# A nanobody against a Bacteroidota methyltransferase

A glutamate sat in a loop of our target, a type 11 methyltransferase from Bacteroidota, surrounded by other acidic residues. Beside that loop ran strands bearing both hydrophobic and charged side chains.

The target sequence, possibly a single domain of the protein: MKTVEIFKTDVRDEKNACKIIKFLLAKYNNVYKINFDLEDEDNILRVEANRTEIKIRDIIQTVVGLGYRCERIK

The starting binder, a 124-residue nanobody: QVQLQESGGGLVQAGDSLRLSCAASGRRASRSAMGWFRQAPGKEREFVAGISRRGGTTHYADFVKGRFTISRDNVKNTVYLQMNSLKPEDTAVYYCAASLGGPDIKYADDADYWGQGTQVTVSS

This is the structural model for those sequences.
């Protein structure tokens, strides 16, 4: 079963987006599909999981720890 | 979640036009790229048209060849497929699809939510 979560961020460039993606993929053993939509006014981080839980608070804390704003879009 | 409800299907003659609608509801419906797919009996579901979250970017399958137009009304969270010059080979169940937080929909795997489908039948 596929689940998806989206987050509003202040990530604004591809280099930093790529760095964040690589960090998150490494932290979660590549179990998520992760991308940004930097064309969106909210600089959307999208996280998709198949048959596993999306660790929402952990992802937020990680992105904040990397120096960015991150909040779940409910 | 995003809930999708298609409408506007029916039986028409070759050369006729139909307009399909897909009403999107749910808390995050406005955060979705949207698209239309179709599935004829015995065939795989195939992409028809897609539209970005804001409606600024559209994509069409090659077989559309300008006959169909996708559009959206972001106040109503509704996506439309205007189908002109219909042919018998357009006969299928048409499905609305949504990709939450995605930039577009081009493949079925991009879709996170699906509607129930609406039947379009084009007789010669």
């Amino acid at each position: 079963m596929k689940t998806v979560e989206i987050f509003k961020t202040d990530v604004r460039d591809e280099k930093n987006a790529c760095k964040i993606i690589k960090f998150l993929l490494a932290k979660y053993n590549n179990v998520y599909k992760i991308n940004f939509d930097l064309e969106d006014e909210d600089n959307i981080l999208r996280v998709e999981a198949n048959r596993t839980e999306i660790k929402i608070r952990d992802i937020i804390q990680t992105v904040v720890g990397l120096g960015y704003r991150c909040e779940r879009i409910k | 979640q995003v809930q999708l409800q298609e409408s506007g299907g029916g039986l028409v003659q070759a050369g006729d036009s139909l307009r399909l609608s897909c009403a999107a509801s749910g808390r995050r419906a406005s955060r979705s790229a949207m698209g239309w797919f179709r599935q004829a009996p015995g065939k795989e579901r195939e992409f028809v048209a897609g539209i970005s979250r804001r409606g600024g970017t559209t994509h069409y399958a090659d077989f559309v060849k300008g006959r169909f137009t996708i559009s959206r009304d972001n106040v109503k969270n509704t996506v439309y497929l205007q189908m002109n010059s219909l042919k018998p080979e357009d006969t299928a169940v048409y499905y609305c699809a949504a990709s939450l937080g995605g930039p577009d929909i081009k493949y079925a795997d991009d879709a996170d939510y699906w509607g129930q489908g609406t039947q379009v039948t084009v007789s010669s």

Every structure and binding outcome here was computed, and none was measured. Numbering ran sequentially along each chain, without an antibody scheme. A script chose the mutations, applying each round to the running best. We began with a design that could not be placed confidently on the target.

## The CDRs and the acidic loop

As for round 1, R31->Y/L100->G in CDR1 and CDR3, the binder ended up binding worse in the prediction. Neither design had a reliable pose, so contacts could not explain the difference. We kept the starting design.

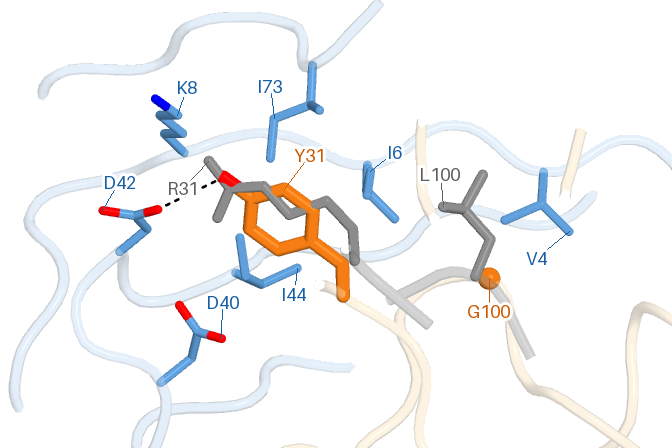
R31->Y/L100->G near target I6, D40 and D42, with old side chains gray, new ones orange and target residues blue. Dashes in these pictures mark polar contacts in a single prediction; the description keeps to bonds found in a majority of the models.

In round 2, R54->T/P103->T improved predicted affinity. A credible pose emerged: in CDR2, T54 hydrogen-bonded to and lay against the target's loop glutamate, E39, while T103 in CDR3 rested on target D37. Threonine offers a hydroxyl and a small packing surface, though neither mutation could be credited alone. Both were carried forward.

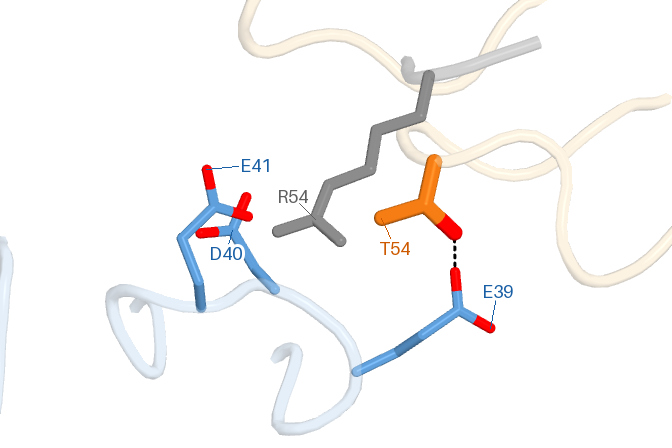
R54->T beside target E39, D40 and E41.

Round 3 swapped in R28->L/R31->D, and the model gave a far weaker binder. In CDR1, R28 had formed a salt bridge with target E5, packed against I6, I73 and K74, and hydrogen-bonded to the I73 backbone. R31 had touched target I6 and paired with D40 and D42. The variant had no dependable pose, plausibly because it removed positive charges and pointed an acid toward acids. We discarded it.

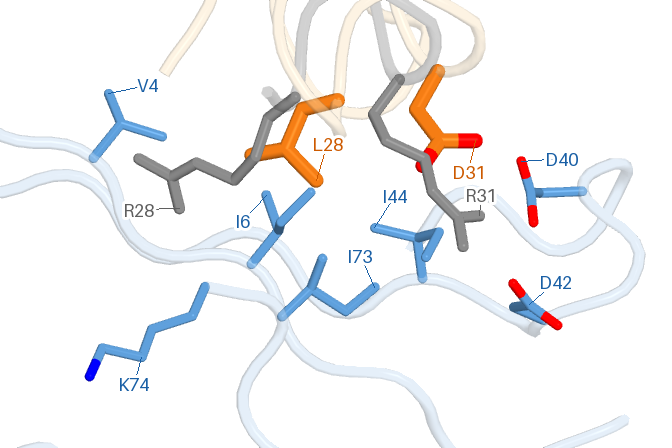
R28->L/R31->D near target I6, D40, D42, I73 and K74.

In round 4, R53->L, placed in the running best, shifted predicted binding sharply for the worse. This CDR2 arginine had leaned on target D40 and made salt bridges with D40 and E41. With leucine the pose became uncertain, suggesting that a hydrophobic chain could not replace the charge. R53 stayed.

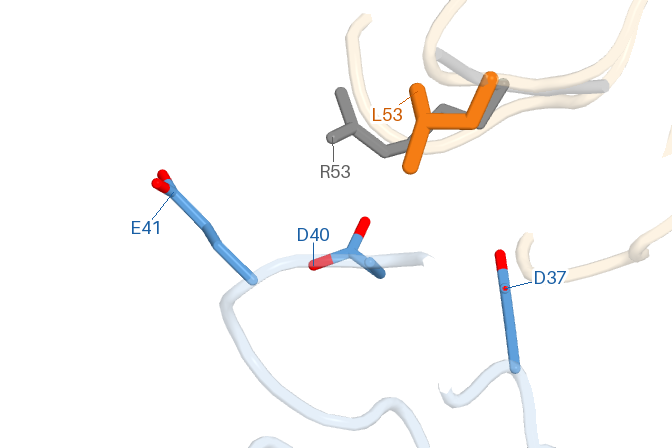
R53->L facing target D37, D40 and E41.

## CDR3, CDR1 and the target's strands

With D110->Y in round 5, computed binding went far down. This CDR3 aspartate had only grazed target K2 and R46, yet the tyrosine variant could not be placed reliably. Such faint contacts did not explain the loss, although charge or loop shape may have mattered. We kept D110.

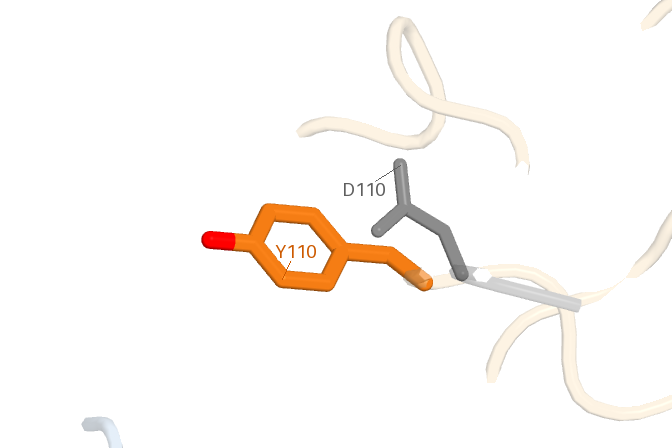
D110->Y, with no target residue close enough to draw.

Round 6's S99->P variant was predicted to be a much worse binder than the running best. S99, also in CDR3, had merely brushed target R46, but proline left no trustworthy pose. Its ring restricts the backbone and removes an amide hydrogen, so it may have distorted the loop. Serine remained.

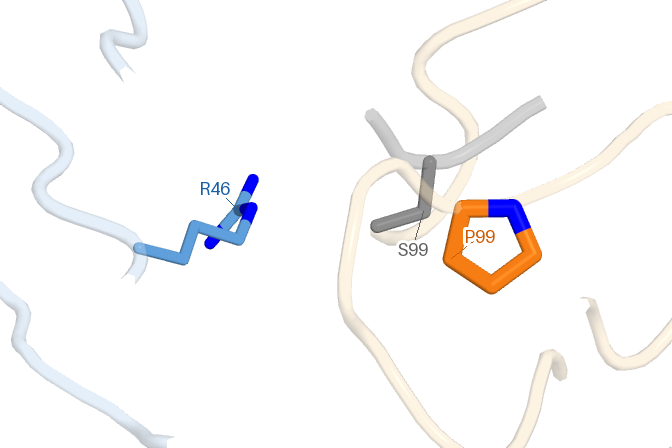
S99->P near target R46.

As for R28->Q in round 7, the binder ended up binding far worse in the model. Arginine's bridge to target E5 and its contacts with I6, I73 and K74 gave way to an uncertain pose. Glutamine can donate hydrogen bonds but is shorter and neutral, so this lone mutation suggested a need for arginine's reach, charge or both. We retained R28.

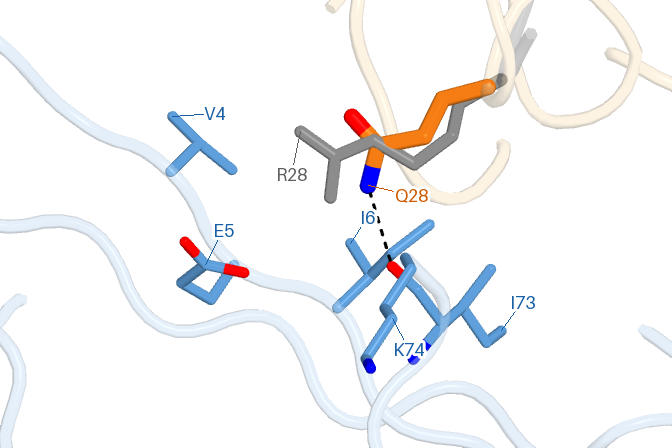
R28->Q among target V4, E5, I6, I73 and K74.

## CDR2 around E39

In round 8, S52->Q greatly weakened predicted affinity. The binder's S52 had hydrogen-bonded to target E39, whereas the glutamine variant found no convincing pose. The longer side chain may not have fitted so close to the glutamate, and we dropped it.

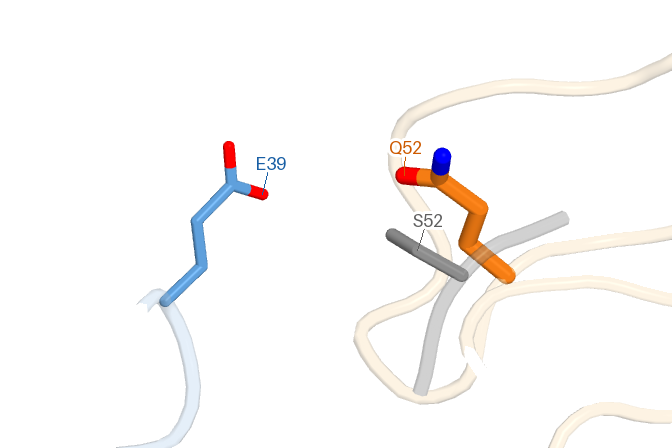
S52->Q next to target E39.

Round 9 swapped in S52->G and produced a weaker binder by prediction. Glycine made no lasting contact, and binder T54 also lost its hydrogen bond to target E39. Binder R53 traded target E41 for D37, and R28 slipped off I73. Together with round 8, this suggested that position 52 needed a hydrogen-bonding group on a short side chain. Serine stayed.

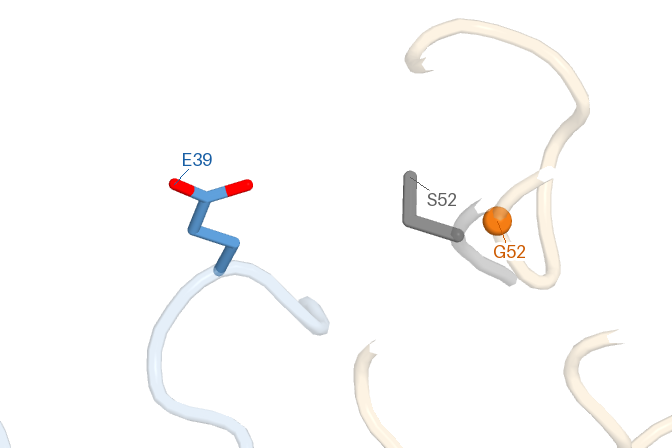
S52->G next to target E39.

In round 10, G56->R, placed in the running best, shifted modelled binding strongly for the better. Glycine had hardly reached target E39, but arginine lay along that residue and hydrogen-bonded to its backbone. The gain probably came from those contacts, perhaps helped by positive charge near an acidic loop. R56 joined the running best.

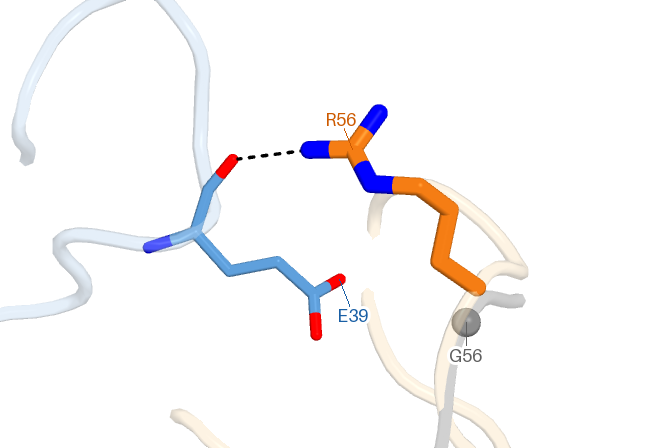
G56->R alongside target E39.

With R53->K/R56->K in round 11, predicted binding went down steeply. K53 bridged to target D37 and D40 instead of D40 and E41, and K56 held no stable contact. Binder S52 and T54 lost their hydrogen bonds to E39, and T54 its packing, although binder D112 gained contact with target V4. Charge alone was apparently insufficient: lysine lacks arginine's flat head with its several hydrogen-bond donors. We could not apportion the loss, and kept both arginines.

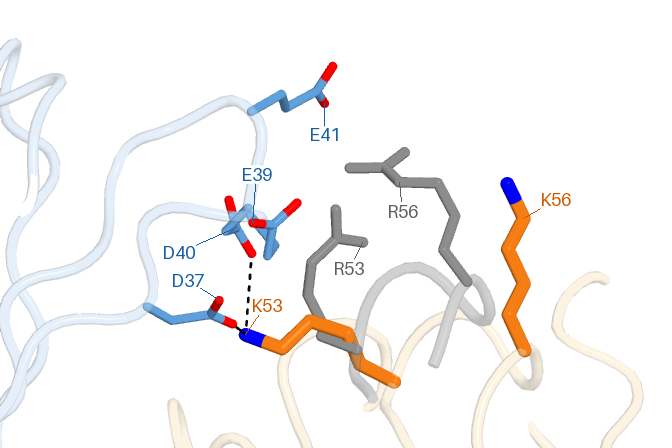
R53->K/R56->K facing target D37, E39, D40 and E41.

## The loop and the strands together

Round 12's R28->T/T54->R variant was a far worse binder than the running best, as computed. R28 had contacted target E5, I6, I73 and K74, along with the V4 backbone, and T54 had engaged E39. No reliable pose survived. Either mutation could have been responsible, since R28 had already proved sensitive and R54 belonged to the poorly placed starting design. Neither was kept.

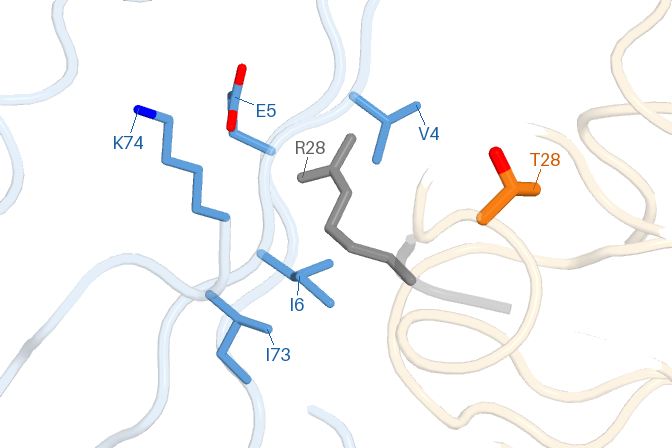
R28->T among target V4, E5, I6, I73 and K74.

As for R56->D/D112->H in round 13, the binder ended up with much poorer predicted binding. R56 had held target E39, while D112 in CDR3 had formed salt bridges with target K2 and R46, despite the like charge of nearby E48. The variant could not be placed with confidence. An acid beside E39 and the loss of an acid beside K2 and R46 were both plausible causes. We rejected the pair.

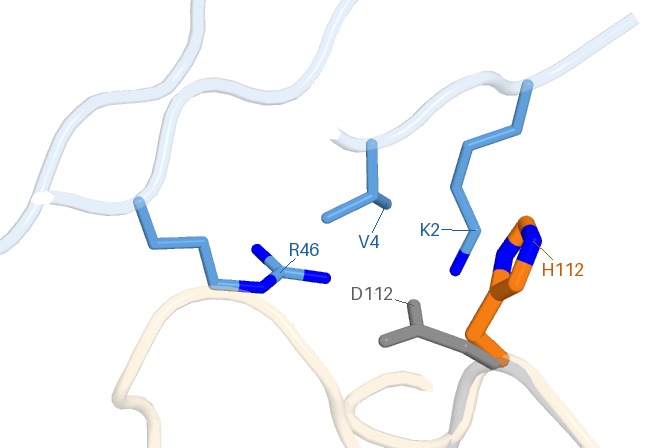
D112->H near target K2, V4 and R46, with the variant laid onto the earlier design's pose.

## CDR3 and CDR1 at the margins

In round 14, I105->V improved predicted affinity. Neither residue at this CDR3 position touched the target consistently, so contacts offered no explanation. The slightly smaller side chain may have suited the loop's own packing. V105 was carried forward.

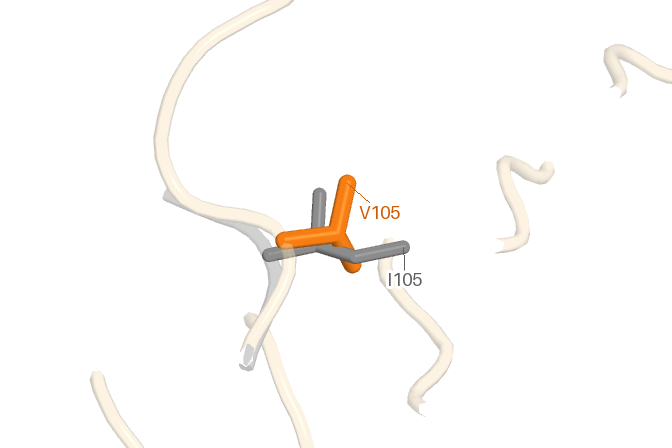
I105->V, with no target residue within drawing range.

Round 15 swapped in S32->N, and the model gave a stronger binder. This CDR1 position had no persistent target contact before or after. An effect on the loop carrying R28 and R31 was conceivable, but the contacts did not show one. We kept N32.

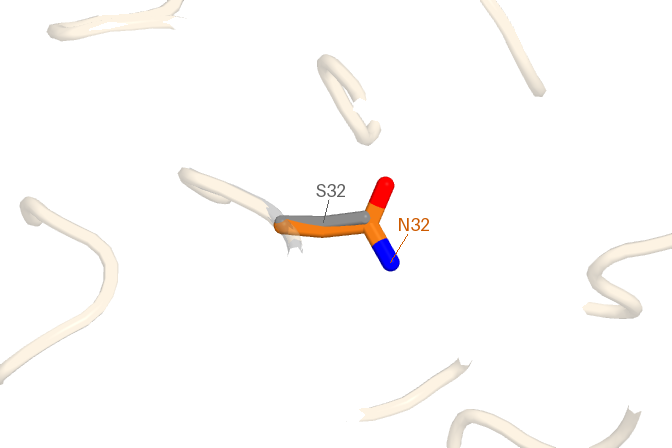
S32->N, with no target residue near enough to show.

## E39 and the target's chain ends

In round 16, T54->I, placed in the running best, shifted predicted binding unfavorably. Isoleucine still packed against target E39 but could not make threonine's hydrogen bond. Binder R56 also lost its bond to the E39 backbone, though R31 gained a salt bridge with target D40. Threonine's hydroxyl and compact size thus seemed useful, and it stayed.

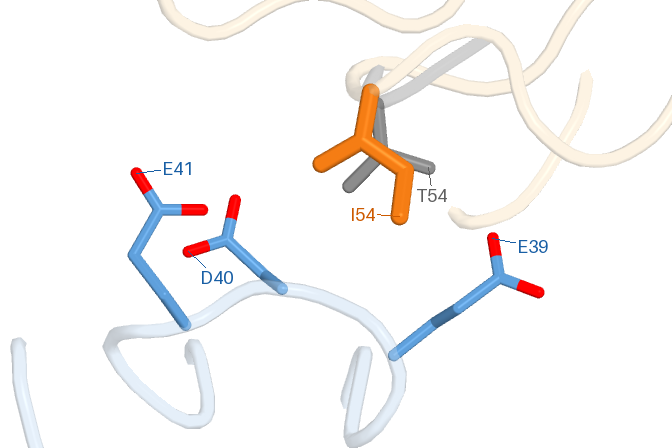
T54->I beside target E39, D40 and E41.

With R28->F/T57->H in round 17, computed binding fell a long way. F28 preserved the packing on target I6, I73 and K74 but lost the E5 salt bridge and the hydrogen bond to the I73 backbone. In CDR2, H57 hydrogen-bonded to E39 as threonine had. Binder G101 gained a backbone hydrogen bond to target N35, while R56 lost its bond to the E39 backbone. Losing R28's polar contacts was a likely cause, though histidine may have contributed. We kept neither mutation.

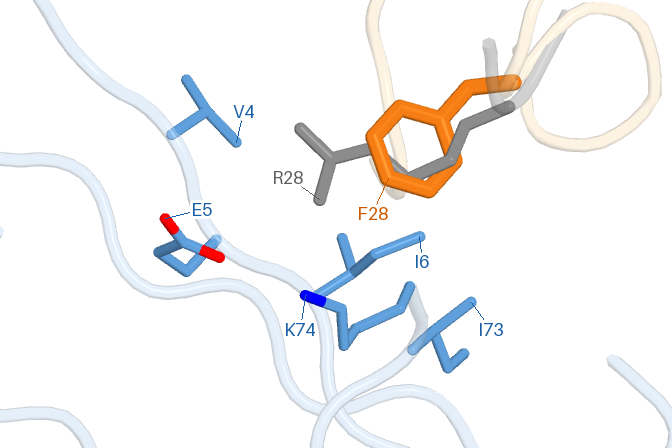
R28->F among target V4, E5, I6, I73 and K74.

## The whole interface

The overall best was the design from round 15, carrying S32->N/R54->T/G56->R/P103->T/I105->V. It had a confident modelled interface and was predicted to bind far better than the start.

Its sequence: QVQLQESGGGLVQAGDSLRLSCAASGRRASRNAMGWFRQAPGKEREFVAGISRTGRTTHYADFVKGRFTISRDNVKNTVYLQMNSLKPEDTAVYYCAASLGGTDVKYADDADYWGQGTQVTVSS

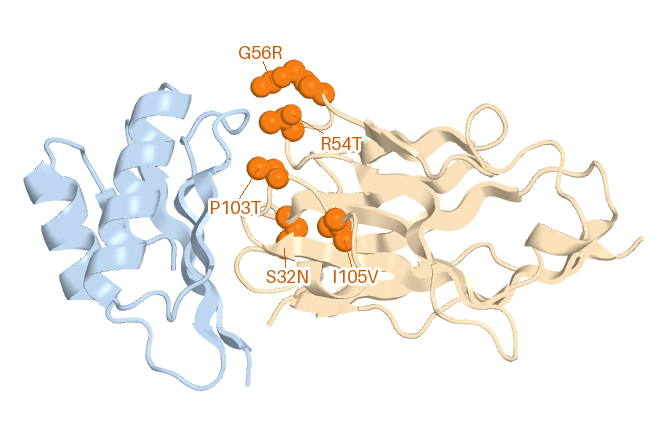
The final complex, with the target pale blue, the binder pale orange and side chains that differ from the start as orange spheres.

## What this target wanted

At the acidic loop, the predictions favored surrounding target E39 with hydrogen-bond donors: small hydroxyl side chains at binder positions 52, 54 and 57, and an arginine at 56 to reach its backbone. They also favored binder R53 against target D40 and E41, and the best design paired R31 with target D42.

Along the strands and chain ends, they favored arginine at binder position 28, combining a salt bridge to target E5, packing and a backbone hydrogen bond. In the best model, binder R27 rested on target K74, L100 on V4 and I6, and T103 on D37. Backbone hydrogen bonds joined binder L100 to target R46 and binder A111 to target K2, while the acidic D112 paired with K2 and R46. Away from direct contact, N32 and V105 were preferred, for reasons that remained unclear.

The predictions argued against neutral replacements for R28 or R53, lysines at 53 and 56 together, enlarging or removing the S52 side chain, and giving up the hydroxyl at 54. Variants that aimed acids at the acidic loop also fared badly, though each carried a second mutation. Finally, the models disfavored proline at 99 and tyrosine at 110, where even lightly contacting positions proved sensitive.